# Reading a minibinder's interface with a Brevundimonas nucleotidyltransferase domain

Our target was a polymerase beta nucleotidyltransferase domain-containing protein from Brevundimonas, represented by this sequence: MRRAIALTRLRHLEPTLRGQGVDHLYLFGSVARDEARATSDVDVAFDVRPGASFDAFDQGRICLDLAEALGVSAVDFVERRTFSPRFAREVEPELLRVF

Our starting design was an 85-residue helical minibinder: MSDTEELEEIFREYLARARRREPDGEFQEKAAELGEKFEEISDEELERIAEEVPKNPRERRMAKYFLAFLLNYKRMLRRLKALEQ

In silico complex, binder last:
């Protein structure tokens, strides 16, 4: 999936995602670098709004919803605060803010 | 208890916790433990368990969400291990 298409589709979901407790959304990985192949997963990072109720079922549901909305087989939907220091150093330079 | 039976019990526990909306921090630590155990079990077997353990349509929907969370976690764990090489 091309980066511009991913950004456009994800931005259209902003009201829905905010209503589900998502405070910020980021694109990372091969799609963010505009190097994705047709079979590449889409990598999405997020922040939860302070005080929002957000659990593994919410995360899994949104993961499936994003895959459907983007027309891809899988989306990696990862909370940014769970990044290990090693993973954060690799990923943070390429994060693209969606909202 | 076999690995399969233990996994099924963990799945039921997680469905019950989600129903009660347990605090996130404890779930994150438990998810890491489960991720290591779930990595040894194929994605196909996890899918079978997610179909067989729920007893009604609501539980099947919640199990699909939990399965998606686990498969996402397993993919991220593989990526972290790739960075360590």

Let us begin with the site. The binder laid its fourth helix across a target helix bearing Ala56, Phe57, Gly60 and Leu64. Farther along, it met two acidic strand residues of the target, Asp43 and Asp76, and a nonpolar patch formed by Val78 and Phe87. Binder helix 1 also touched target Phe57.

Every structure and binding outcome here was predicted by computer, and none was measured. Each candidate added two binder mutations to the best design so far and was compared with it.

## The aspartate pair and the face of helix 4

With R79E and E84A, the first candidate ranked below the starting design in predicted binding. Binder Arg79 had formed salt bridges with target Asp43 and Asp76, and glutamate put a negative charge beside both. Binder position 84 only grazed target Arg86 either way. Repulsion was the likely explanation, although the mutations were not tested separately, and we kept the starting design.

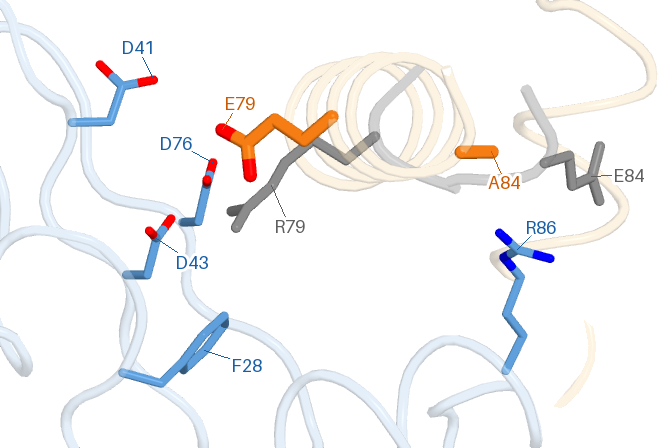
R79E and E84A near target Asp43, Asp76 and Arg86, with old side chains in gray, new ones in orange and target residues in blue. Dashes in these pictures mark polar contacts in a single prediction; a bond that most other predictions lack is treated as absent in the text.

Next came Q28H and A68H, whose predicted effect on binding was unfavorable. Binder His28 made a hydrogen bond to target Glu79, which glutamine had only brushed. But binder Ala68 had rested against target Gly60 and Leu64, and histidine kept only Leu64. A glycine lets a neighboring helix come very close, so the ring may have been too bulky there.

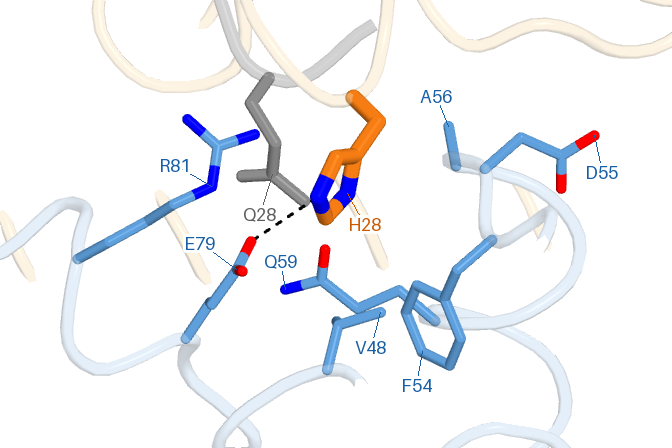
Q28H near target Phe54, Glu79 and Arg81, with the old binder laid onto the new pose.

With R75Y and L80P, the predicted affinity fell steeply. Binder Arg75 had made a salt bridge to target Asp76 and a hydrogen bond to the backbone of target Val75, while binder Leu80 had skimmed target Ser84. The candidate could not be placed reliably, so we had no new contacts to read. Tyrosine removes the charge and proline tends to break helices, and either could have been responsible.

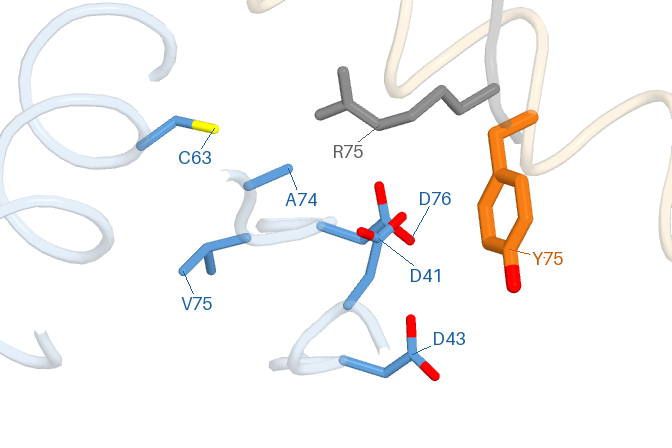
R75Y with target Asp43, Val75 and Asp76.

The candidate carrying Q28T and Y65H gave a predicted gain in affinity. Binder Thr28 gave up glutamine's faint contacts with target Glu79, Arg81 and Thr82. Binder His65 still lay against target Phe57 and Arg61, but no longer reached Leu64 as tyrosine had.

Now look beyond the mutated positions. The binder shifted, bringing its Asp3, Leu7 and Ile10 onto target Ser84, Thr82 and Arg81, respectively. Perhaps the smaller side chains let helix 1 settle against the target. Both mutations were carried forward.

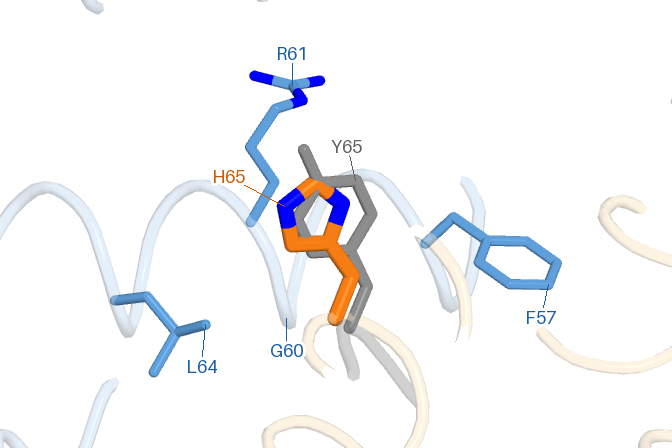
Y65H among target Phe57, Gly60, Arg61 and Leu64.

## Helix 4, from position 69 to position 79

With K30R and R79K, the binder ranked far below this new best design so far in predicted binding. Binder position 30 had no lasting target contact in either form. Lys79 kept the salt bridges to target Asp43 and Asp76 but lost arginine's contact with target Phe87. The pose moved, and binder Asp3, Leu7 and Ile10 lost their new contacts. This suggested that charge alone was insufficient, and that arginine's reach and flat end mattered too.

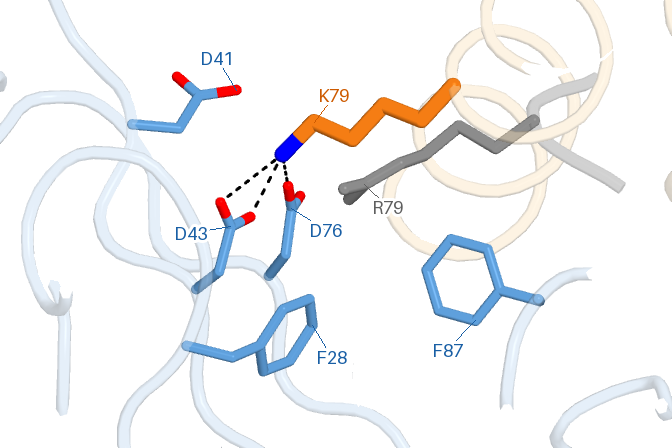
R79K beside target Asp43, Asp76 and Phe87.

For F69I with R75H, the computed effect on binding was strongly unfavorable. Binder Phe69 had covered target Ala56 and Gln59, and binder Arg75 had paired with target Asp76. No trustworthy arrangement emerged for the candidate. We could only infer that a short, mostly neutral histidine replaced arginine poorly, that isoleucine could not stand in for a flat ring, or both.

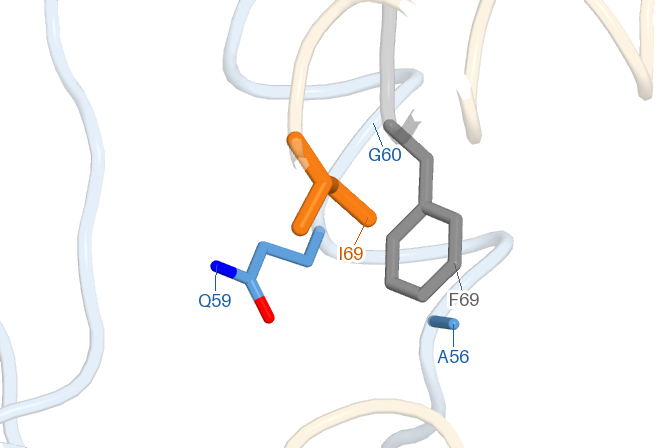
F69I near target Ala56, Gln59 and Gly60.

With M76I and R79Q, the modelled affinity dropped sharply. Binder Ile76 retained methionine's contact with target Val78, and binder Gln79 offered hydrogen bonds to target Asp43 and Asp76 in place of salt bridges. Neither position touched target Phe87 any longer. The pose also shifted, releasing binder Asp3, Leu7 and Ile10. Weaker attraction to the aspartates and thinner nonpolar contact plausibly both contributed.

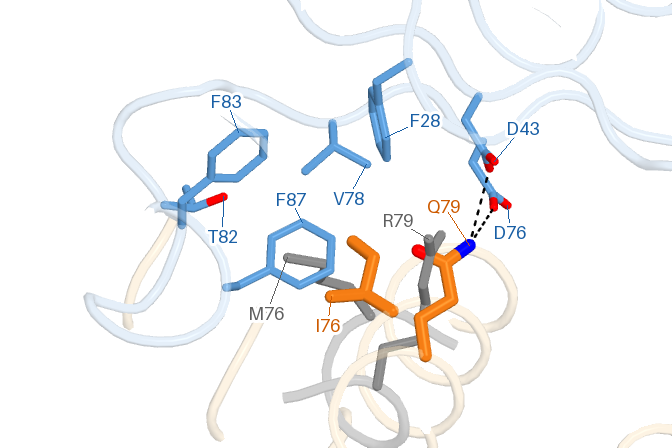
M76I and R79Q with target Asp43, Asp76, Val78 and Phe87.

Combining R17K with R79E gave a large predicted loss of affinity. Binder Arg17 had hydrogen bonded to the backbone of target Phe54 and leaned on target Asp55. The candidate's placement was too uncertain to show what lysine did there. Reversing the charge that faced the target's aspartate pair was again a likely cause.

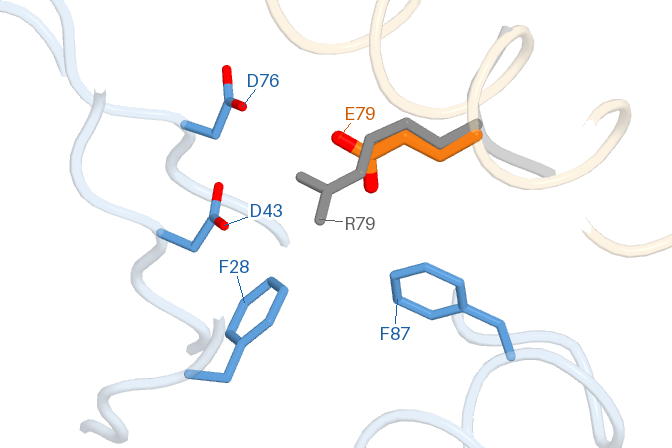
R79E near target Asp43, Asp76 and Phe87, with the variant laid onto the earlier design's pose.

## Helix 1 and the ends of the interface

With D3A and L83A, the binder was predicted to rank below the best design so far. Binder Asp3 had touched target Ser84, whereas alanine found no steady partner. Binder Leu83 had nestled against target Arg86 and Phe87, with a backbone hydrogen bond to Arg86, but Ala83 merely brushed target Arg86 and Glu90. Trimming both ends probably left less surface buried.

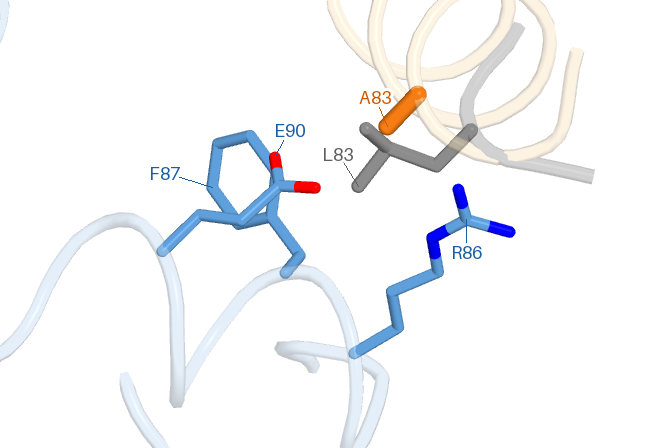
L83A beside target Arg86, Phe87 and Glu90.

The effect of E13D with R21L was unfavorable for predicted binding. Binder Asp13 preserved glutamate's salt bridge to target Arg81. Binder Arg21, however, had bridged target Asp55 and Asp58, and leucine made no stable contact. The contacts thus pointed toward a second acidic pair on the target that suited a positive partner.

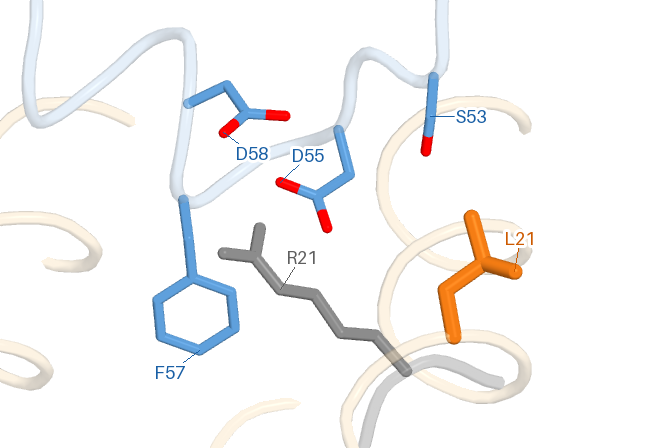
R21L near target Ser53, Asp55, Phe57 and Asp58.

With E6F and F69L, the expected affinity fell a long way. Binder Phe6 lay against target Thr82, Phe83 and Ser84, where glutamate had hardly reached the surface, and binder Leu69 still met target Ala56 and Gln59. Yet binder Tyr14 lost its hold on target Phe54, Asp55 and Ala56. A local addition may therefore have been outweighed by disturbance farther along helix 1.

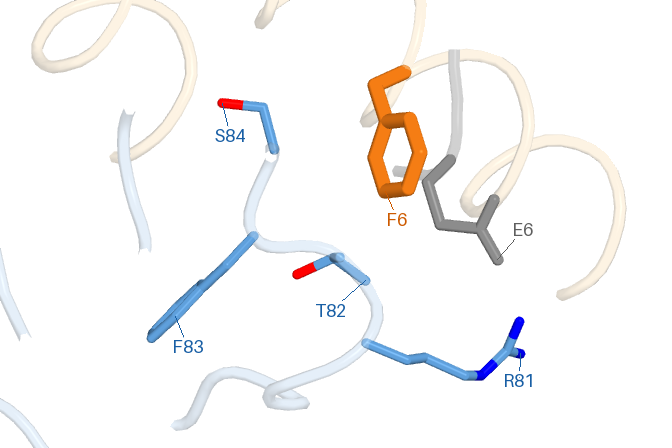
E6F alongside target Arg81, Thr82, Phe83 and Ser84.

The candidate with R21E and F69Y showed a large loss of predicted affinity. Binder Glu21 gave up the salt bridges to target Asp55 and Asp58, while binder Tyr69 kept phenylalanine's contacts with target Ala56 and Gln59. The pose shifted, and binder Asp3, Leu7 and Ile10 came away. The charge reversal looked the likelier cause, though the pair could not establish that.

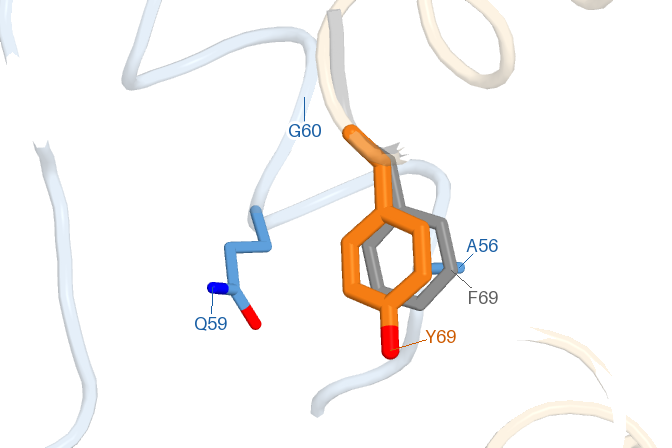
F69Y with target Ala56, Gln59 and Gly60.

## The nonpolar surfaces and their polar neighbors

With M76V and E84D, the binder ranked above the best design so far in predicted binding. Binder Val76 kept target Val78 and let go of Phe87, while binder Asp84, like glutamate, scarcely touched target Arg86. Elsewhere, binder Tyr14 gained a hydrogen bond to target Arg81, and binder Asn72 reached target Cys63.

The compact valine may have allowed a closer fit. Isoleucine had made the same local contact in a much poorer candidate, but that one had also lost Arg79. Both mutations joined Q28T and Y65H.

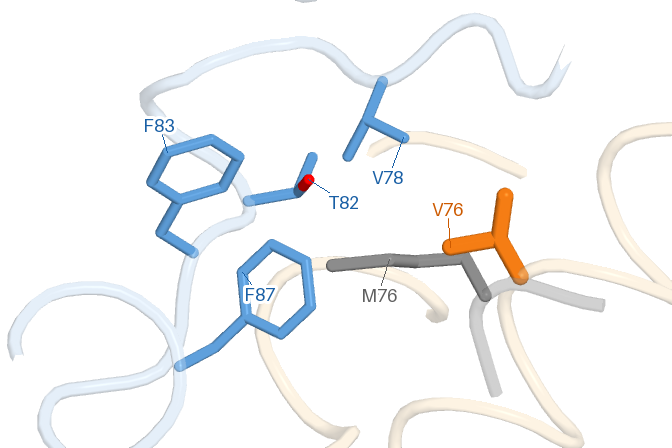
M76V near target Val78, Thr82, Phe83 and Phe87.

For L15M with A68E, the predicted effect on binding was very unfavorable. Binder Met15 reached target Phe57, where leucine had only grazed Ala56. Binder Glu68 added target Cys63 to alanine's contacts with Gly60 and Leu64, while binder Asp3 left target Ser84. These contacts did not readily explain so large a drop. Burying a charge in a tight, nonpolar spot could have done so, and the earlier histidine candidate had also hinted at limited room.

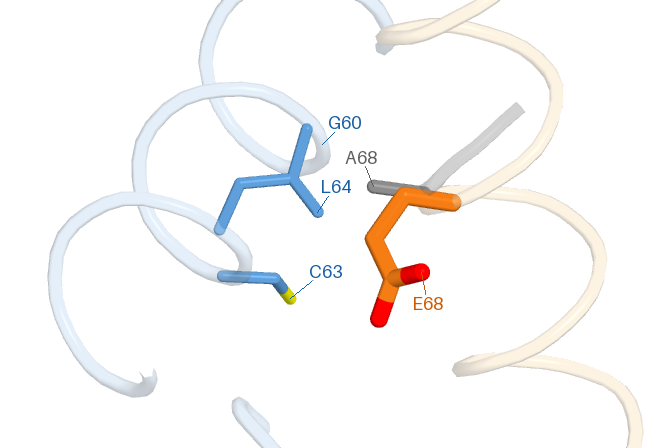
A68E against target Gly60, Cys63 and Leu64.

With D3E and Y14F, the computed affinity fell sharply. Binder Tyr14 had lain along target Phe54, Asp55 and Ala56, shared a backbone hydrogen bond with Ala56, and hydrogen bonded to target Glu79 and Arg81. Phenylalanine, lacking just the hydroxyl, only skimmed target Phe57 in a shifted pose. Binder Glu3 found no steady partner, and binder Glu6, Leu7 and Ile10 lost contacts too. The hydroxyl may have helped anchor helix 1, though D3E could have contributed to the drop.

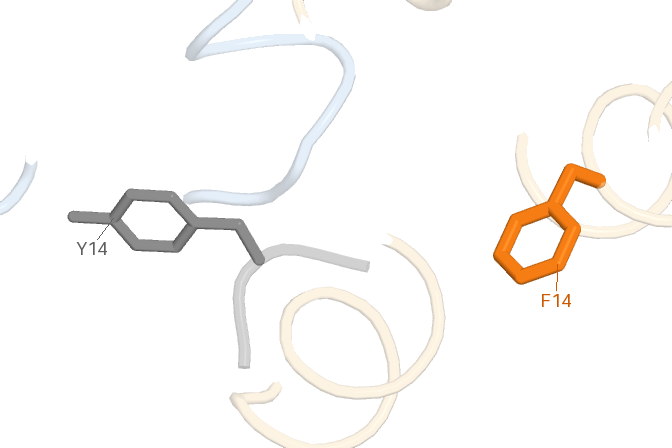
Y14F, with the old binder laid onto the new pose.

Pairing A31L with R79M produced a large predicted affinity loss. Binder position 31 made no consistent target contact before or after. Met79 touched target Phe28, Asp76 and Phe87 but could form neither of arginine's salt bridges, and the binder's N-terminal contacts slipped as the pose moved. Recall that lysine had kept the salt bridges without touching Phe87. Together, the two candidates suggested that this position needed both features.

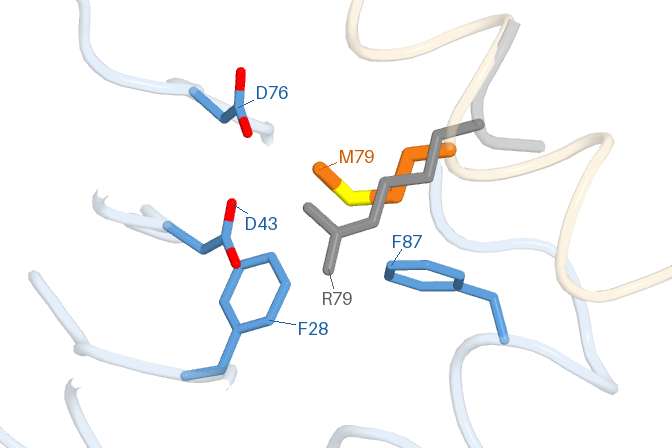
R79M among target Phe28, Asp43, Asp76 and Phe87.

With F69Y and L80M, the binder was predicted to rank above the best design so far. Binder Tyr69 kept target Ala56 and Gln59, while binder Met80 reached target Phe83 as well as leucine's partner, Phe87. Binder Arg21 and Leu83 gained packing against target Asp55 and Glu90, respectively. Binder Asp3 traded target Ser84 for Pro85, and binder His65 left target Phe57.

Flexible methionine plausibly suited the two aromatic rings. We had seen F69Y fare badly beside R21E, so tyrosine appeared at least tolerable with Arg21 intact. Both mutations were carried forward.

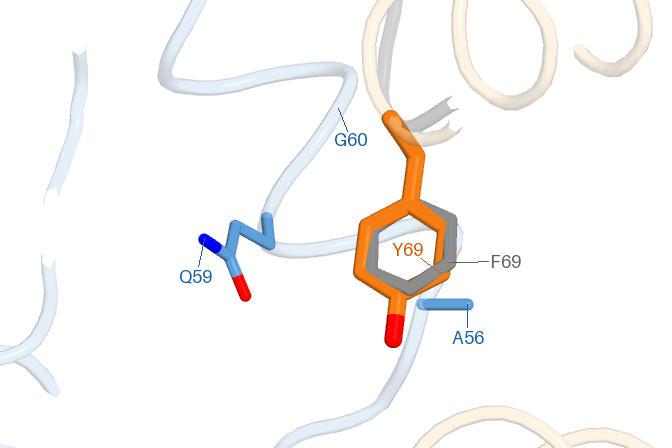
F69Y beside target Ala56, Gln59 and Gly60.

The effect of L46I with M62L was strongly unfavorable for predicted binding. Binder position 46 made no steady contact either way, and binder Leu62 met target Phe57 as methionine had. Elsewhere, binder Asp3, Leu7 and Ile10 lost contacts, and binder Asp24 approached the like charge of target Asp55. The local contacts did not explain the result, though altered packing within the binder might have moved helix 1. Neither mutation was kept.

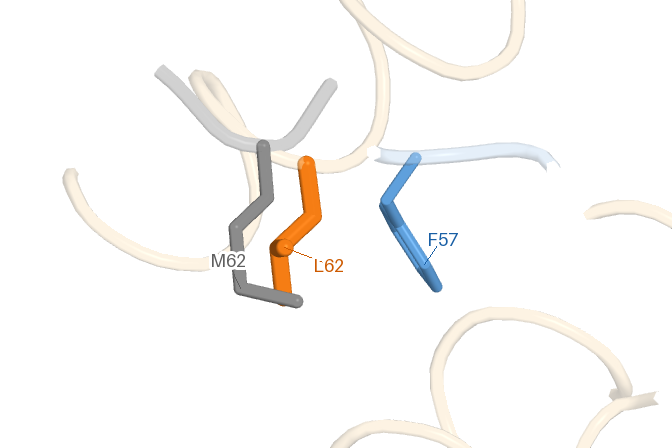
M62L next to target Phe57.

## The interface as a whole

The best design overall carried Q28T, Y65H, F69Y, M76V, L80M and E84D. It ranked far above the start in predicted binding, and its interface was modelled with confidence.

Its sequence was: MSDTEELEEIFREYLARARRREPDGEFTEKAAELGEKFEEISDEELERIAEEVPKNPRERRMAKHFLAYLLNYKRVLRRMKALDQ

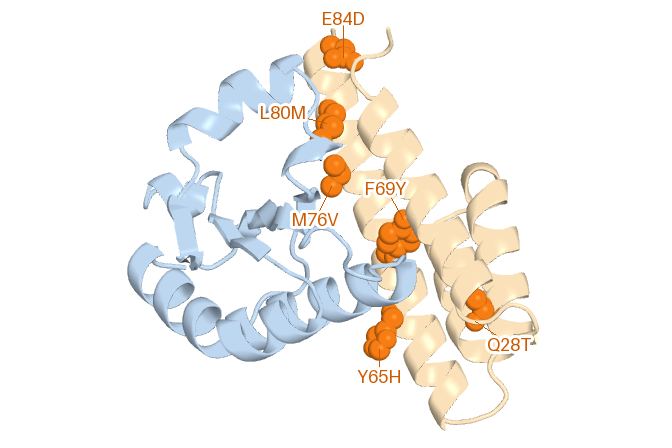
The final complex, with the target in pale blue, the binder in pale orange and the side chains that differ from the start as orange spheres.

So what did this target want? Because mutations came in pairs, the preferences at single positions remained inferences. Most consistently, the predictions favored binder arginines opposite the target's aspartates: Arg79 at Asp43 and Asp76, Arg75 at Asp76, and Arg21 at Asp55 and Asp58. They also favored binder Tyr14, able both to pack and to hydrogen bond, with helix 1 lying along target Arg81 and Thr82.

On helix 4, the predictions favored a small alanine at 68 opposite target Gly60, an aromatic ring at 69 over target Ala56 and Gln59, and nonpolar Val76, Met80 and Leu83 across target Val78, Phe83 and Phe87. The smaller Thr28 and His65 were favored together, apparently for the pose they allowed.

The predictions argued against replacing those arginines, putting bulk or charge at position 68, or placing proline in helix 4. They also warned against buying a new local contact at the cost of helix 1's hold on the target.